# Designing a minibinder for a tick prefoldin subunit

How can a small protein grip a surface that mixes greasy side chains, charges and exposed backbone? This site on probable prefoldin subunit 6 from Ixodidae has all three, spread over a pair of strands and the neighboring helices. A binder must cover nonpolar surface while finding partners for the polar groups it buries.

Target sequence: MEALRKTLMQEVEKYKALQKDFQKAYSLRHKLDTQLNENTVVKEELDLLGPDAGVYKLIGPVLVKQDHEEARENVDKRLEYISTELKRHDSLLGELEKKQDAQRDIIRKLEQQIQQSKTK

Starting binder, 65 residues: SEEVKLIVEQADAILEDAVSNGRSPNHVFFAQPGLDDSPEGNREEEVWFEAKKIIRELIKEYAAQ

Here is the predicted structure of the unmutated complex.
């Protein structure tokens, strides 16, 4: 009985850790999604500019005039980075969800074993 | 924030100069900082997003004159 209860407590702590990891990954995924939306708008704005447009980039605290093609390259690189990170976080969230489901089943079975021991 | 305010003030000056020289405020673009995956770089991007929202409204105001 005491060994089962100790095992149950250990598996519950594992479940809590998985929940914490999931919430952290979900929060980061949300941030990345926001960044994707904002950078997509920036890309669309850049694509509409004429060749004589003034482009200014933030370098430290200062807005500095920048070459139009360099600005486009920087946005494209950032979009690719964010997309890659979103895919990684989606995979991680799926993995953590599967682990949570498995851990919940382990806990459920242990609770049944403890209850069956009580009725004897 | 102080960071957002400083960026917006510079953007306002750039837009005012452009309009005073007969350029459309819609032909001035404010590009995002370079890619930096560090915690400081992520904070810089967050500050930029806030400033960009205000700058977009400022461009609309200049264009409506």

The binder begins with its short strand paired to the target's backbone at G54 and Y56, supported by two helices. All structures and outcomes here are computed, and none is experimentally confirmed. Each mutant is compared with the parent sequence, the best design so far. Mutations are always in the binder, and target residues are labelled as such.

## A31L

Binder A31, just past the strand, touches target K57 and shares a backbone hydrogen bond with target Y56. What does leucine do here?

Result: Predicted affinity is higher, and this becomes the parent sequence. Leucine keeps both contacts and adds target L46, V55 and A71, probably covering nonpolar surface that alanine cannot reach.

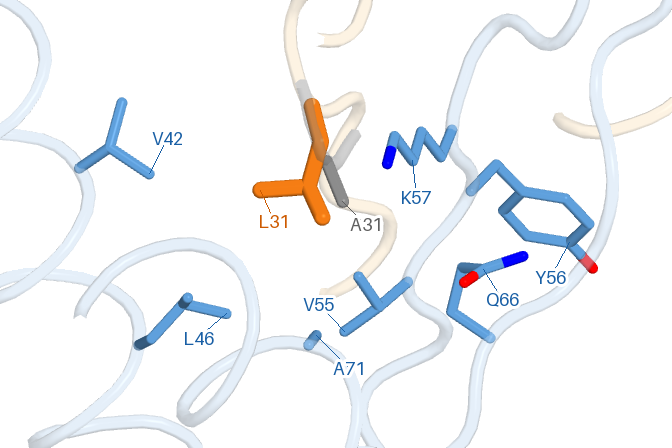
A31L (old side chain gray, new orange) with target L46, V55, K57 and A71 (blue). Dashes in these pictures mark polar contacts in a single prediction; the text goes by what most predictions agree on, which may be fewer bonds.

## Q10I + Q32Y

Q10, on the first helix, hydrogen-bonds to the backbone of target P61 and L63, while loop residue Q32 bonds through its backbone to target R78. Can less polar residues substitute?

Result: The mutant ranks lower. I10 retains only packing against target L63, and Y32 grazes target R78. Lost hydrogen bonds are a plausible cause, though neither mutation is isolated.

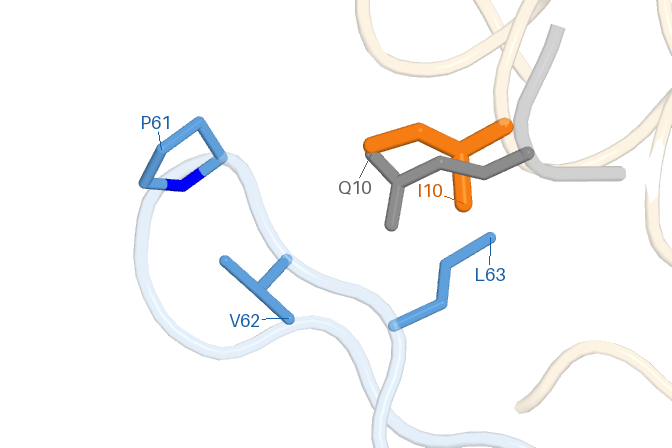
Q10I with target P61, V62 and L63.

## I7H + A11S

On the first helix, I7 rests against target L58 and A11 brushes target L63. How do polar replacements fare?

Result: The pair is computed to be unfavorable. No reliable pose emerges, so a mismatch between polar groups and these leucines is only a guess.

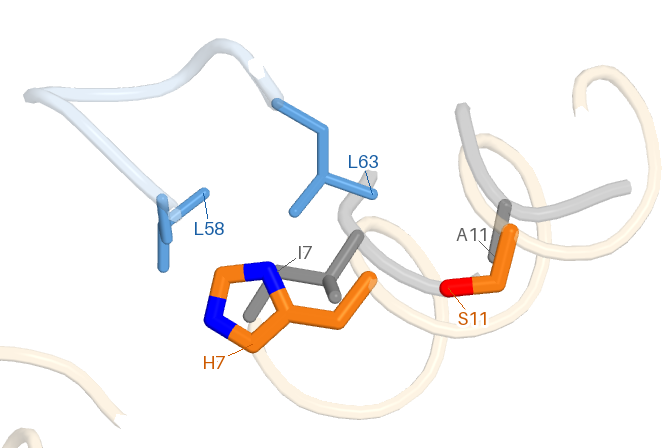
I7H + A11S with target L58 and L63.

## R23K

Loop residue R23 just reaches target D52. Does the choice of cation matter?

Result: The swap is predicted to be harmless but is not kept. Lysine makes the same marginal contact, suggesting little is at stake.

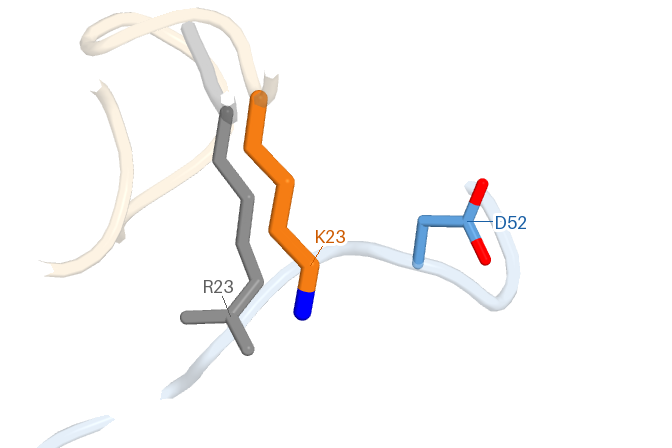
R23K with target D52.

## F49L

F49, on the second helix, has no steady target contact in this parent sequence. What happens without its ring?

Result: Predicted affinity is about the same, and F49 stays. Leucine skims target E38, and the ring seems to contribute little in this pose.

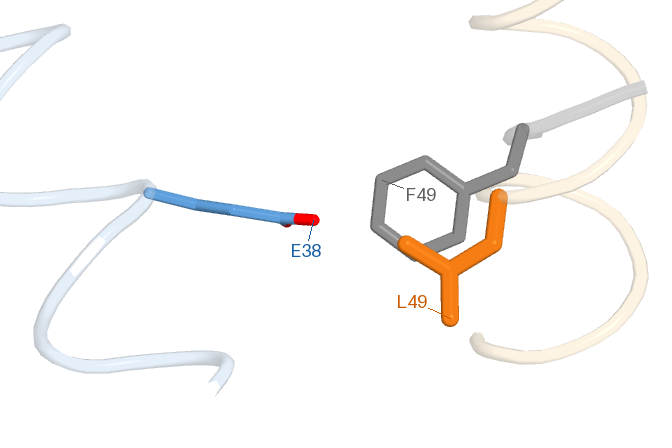
F49L with target E38.

## L31Y + E45K

L31 contacts target L46, V55, K57 and A71, and E45, on the second helix, hydrogen-bonds to target Q35. What follows from a larger ring and a reversed charge?

Result: Predicted affinity is much higher, giving a new parent sequence. The pose shifts, with Y31 lying against target L58 and K45 scarcely reaching target Q35.

The binder's strand slides by one residue, so F30 occupies the patch L31 held and V28 pairs with target G54 and Y56. This new register may explain the gain, but neither mutation can be credited alone.

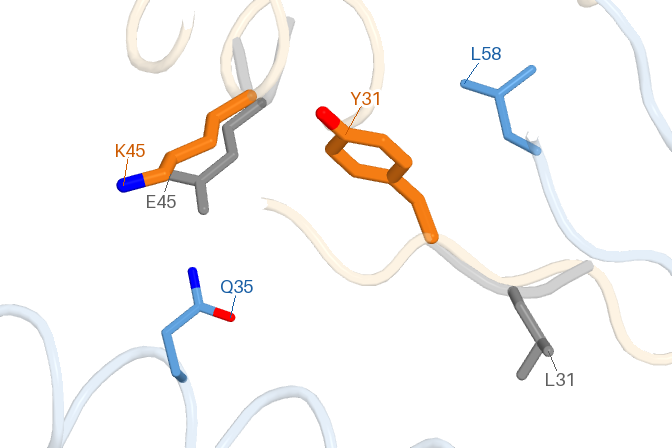
L31Y + E45K with target Q35 and L58, the old binder overlaid on the new pose.

## F29V + F30Y

In the strand, F29 now packs against target Y56 and L63, and F30 against target V42, V55, Y56, K57, A71 and V75. Can one shrink while the other gains a hydroxyl?

Result: The mutant ranks about level and is not adopted. V29 makes only light contact, but Y30 preserves the backbone pairing and most of the packing, which may be enough.

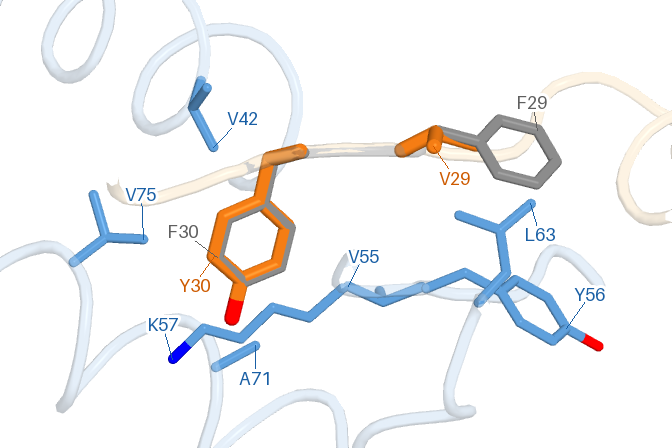
F29V + F30Y with target V42, Y56, L63 and V75.

## G22D + R23W

Loop residues G22 and R23 both graze target D52. How does the loop take an acid and a bulky ring?

Result: The mutant ranks far lower. W23 packs on target D52 and A53, but the pose shifts and binder S24 loses its hydrogen bond to target D52. Losing glycine's flexibility or adding negative charge near an aspartate could be responsible.

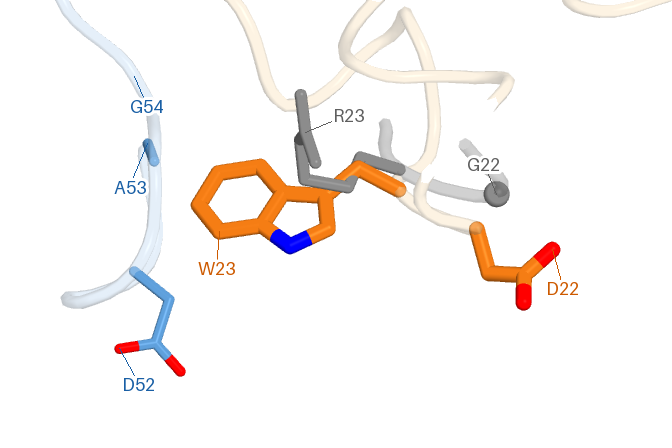
G22D + R23W with target D52, A53 and G54.

## Y31H + P33R

Y31 touches target L58, while neighboring loop residue P33 touches target Q35 and bonds through its backbone to target R78. What do histidine and arginine change?

Result: The pair is computed to be neutral and is dropped. Those contacts survive, and R33 adds a salt bridge to target E38. Binder Q32 loses its packing on target R78, perhaps offsetting the addition.

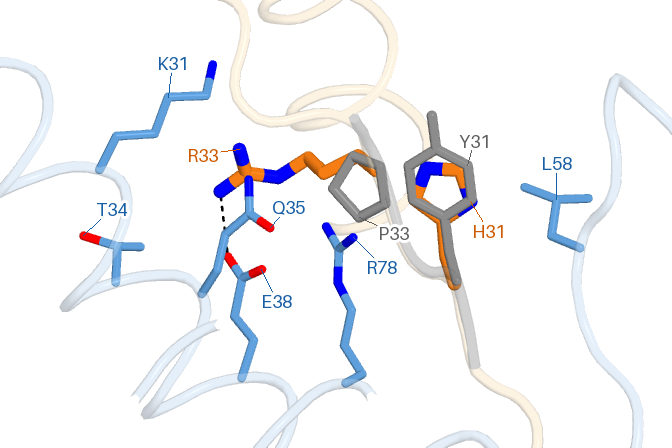
Y31H + P33R with target Q35, E38, L58 and R78.

## L35A

Binder L35 reaches from the loop to target L32, Q35 and Y81. What does trimming it do?

Result: The mutation is predicted to be harmful. Alanine only brushes target Q35, and binder Q32 and P33 lose packing too. Leucine probably anchors this loop against the target's helices.

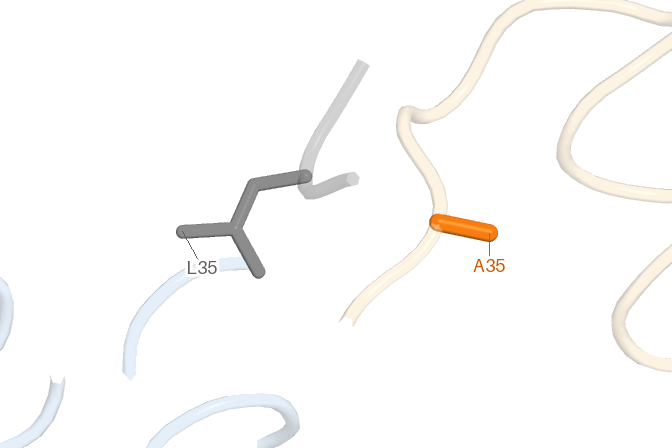
L35A, the old binder overlaid on the new pose, with no target residue near enough to draw.

## W48M

W48, on the second helix, leans on target L58. Can methionine do the same job?

Result: Predicted affinity is much lower. M48 still touches target L58, but the pose shifts and binder S24 and H27 lose hydrogen bonds. The broad, rigid ring may hold the binder in position, although the contacts do not fully explain the drop.

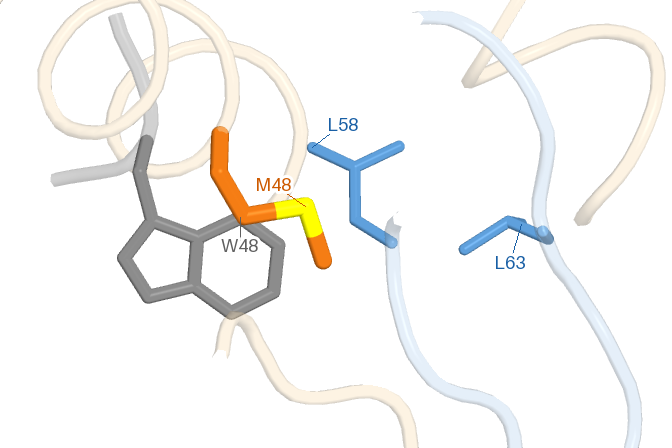
W48M with target L58 and L63.

## I7V + A11W

I7 now contacts target L58 and L63, and A11 grazes target L63. What if bulk moves from position 7 to 11?

Result: This is computed to be strongly unfavorable. W11 packs against target L63, while V7 and binder I14 both lose it. Tryptophan may crowd its neighbors away.

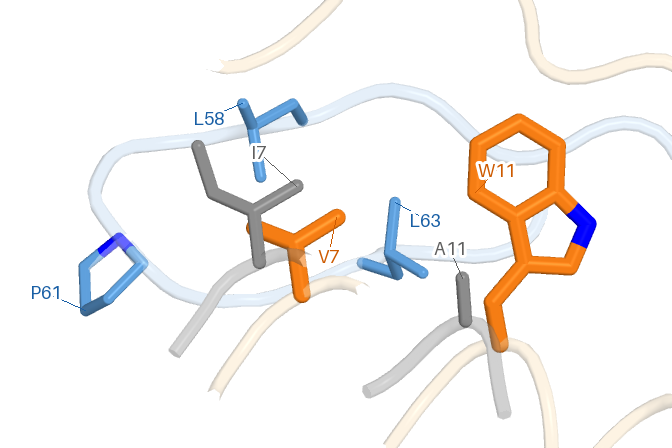
I7V + A11W with target L58, P61 and L63.

## Q32G + K45M

Q32 hydrogen-bonds to target N39, K57 and N74, and K45 lightly touches target Q35. What happens without these polar side chains?

Result: Predicted affinity changes little, and the parent sequence stands. In a shifted pose, G32 bonds through its backbone to target R78 and M45 packs on target Q35. Either the glutamine's bonds are worth little or the new contacts compensate.

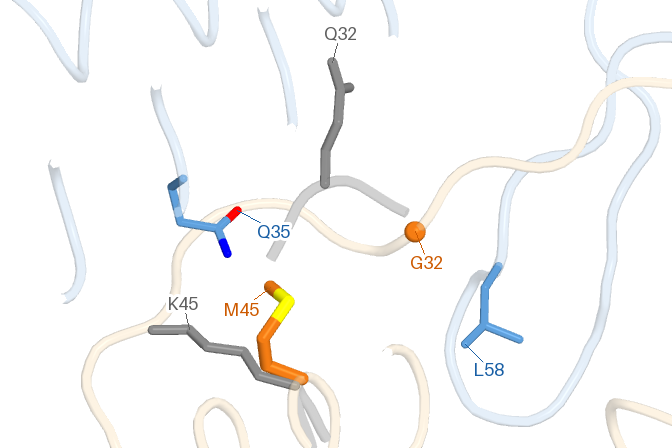
Q32G + K45M with target Q35 and L58, the old binder overlaid on the new pose.

## I14F + V28P

I14, on the first helix, contacts target Y56 and L63, while strand residue V28 touches target E45 and L46 and pairs with target G54 and Y56. How do phenylalanine and proline fit?

Result: The mutant ranks far lower. F14 keeps both partners, but the pose shifts and P28 loses the backbone pairing. Proline lacks an amide hydrogen, making it the likelier cause.

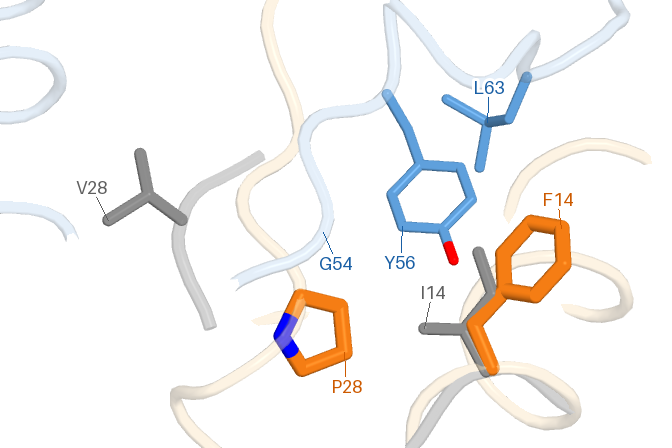
I14F + V28P with target G54, Y56 and L63, the old binder overlaid on the new pose.

## F29L + L35V

F29 packs against target Y56 and L63, and L35 against target L32, Q35 and Y81. Will smaller hydrophobic residues serve?

Result: Predicted affinity is lower. L29 pairs with target G54 and Y56, as in the original register, and V35 hardly reaches target Q35. The shorter anchor may contribute, as with L35A.

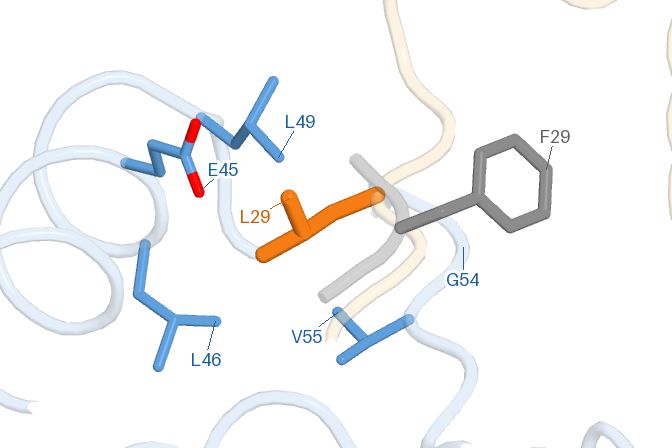
F29L with target E45, L46, L49 and G54, the old binder overlaid on the new pose.

## R23K + F30L

R23 skims target D52, and F30 covers the patch around target V42, V55, A71 and V75. What do lysine and leucine do together?

Result: The combination is predicted to be harmful. K23 packs on target D52, while L30 keeps its backbone bonds but packs only against target V42 and K57. Since R23K was neutral in an earlier parent sequence, an underfilled patch is the likelier explanation.

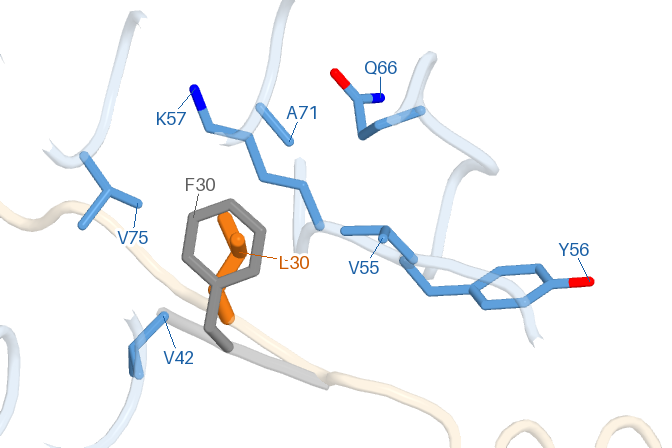
F30L with target V42, V55, K57, A71 and V75.

## F29W + Y31R

F29 contacts target Y56 and L63, and Y31 contacts target L58. What comes of a larger ring and a positive charge?

Result: Predicted affinity falls sharply. With no trustworthy pose, the contacts cannot say which mutation is responsible.

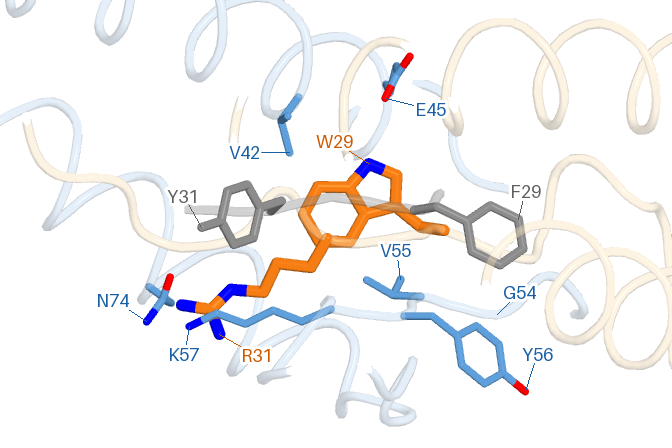
F29W + Y31R overlaid on the earlier pose, with target V42, E45, Y56 and K57.

## D36A + K45E

Loop residue D36 has no steady target contact, and K45 only grazes target Q35. What happens when the first loses its charge and the second returns to glutamate?

Result: The pair is predicted to be helpful and is kept. E45 forms a salt bridge with target K31 and a hydrogen bond with target Q35. A36 brushes target L28 and K31, while binder D37 trades target K31 for target S27 and L28.

Better charge matching is plausible, though neither mutation is isolated. The result also hints that the earlier large gain came from L31Y.

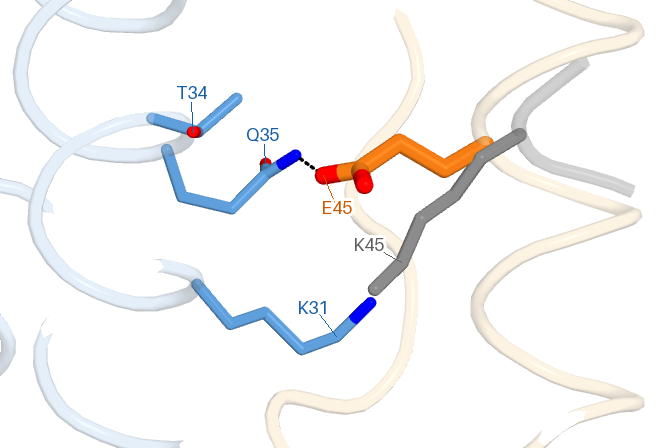
K45E with target K31, T34 and Q35.

## What this target wants from a binder

The best design carries A31Y + D36A and ranks far above the start, with a confidently predicted interface.

Final sequence: SEEVKLIVEQADAILEDAVSNGRSPNHVFFYQPGLADSPEGNREEEVWFEAKKIIRELIKEYAAQ

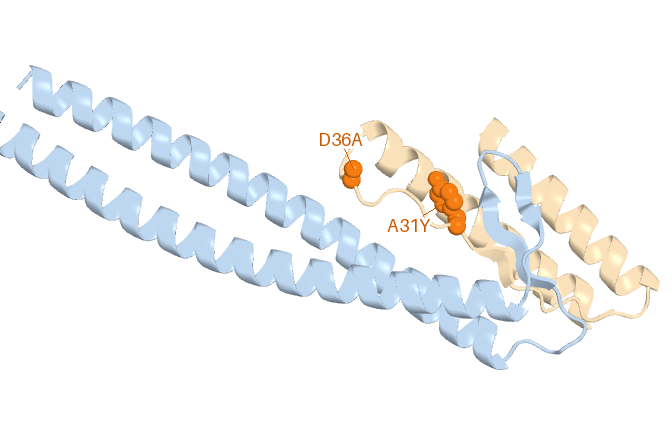
The final complex, target pale blue and binder pale orange, with side chains that differ from the start as orange spheres.

The predictions favor a binder strand whose residues 28 and 30 pair with the backbone of target G54, Y56 and L58. Position 30 suits phenylalanine or tyrosine, covering target V42, V55 and V75. Position 31 suits a ring against target L58, with tyrosine retained and histidine apparently tolerated.

Around the strand, they favor W48 on target L58, a full-length leucine at 35 against the target's helices, and nonpolar I7 and I14 beside a small residue at 11. The favored polar contacts are Q10 with the target's backbone and E45 with target K31 and Q35. Positions 32 and 33 appear more forgiving.

The predictions argue most directly against shrinking L35 or W48. Paired mutations also caution against proline in the strand, leucine at 30, polar residues at 7 and 11, tryptophan at 11, and the combinations G22D + R23W and F29W + Y31R.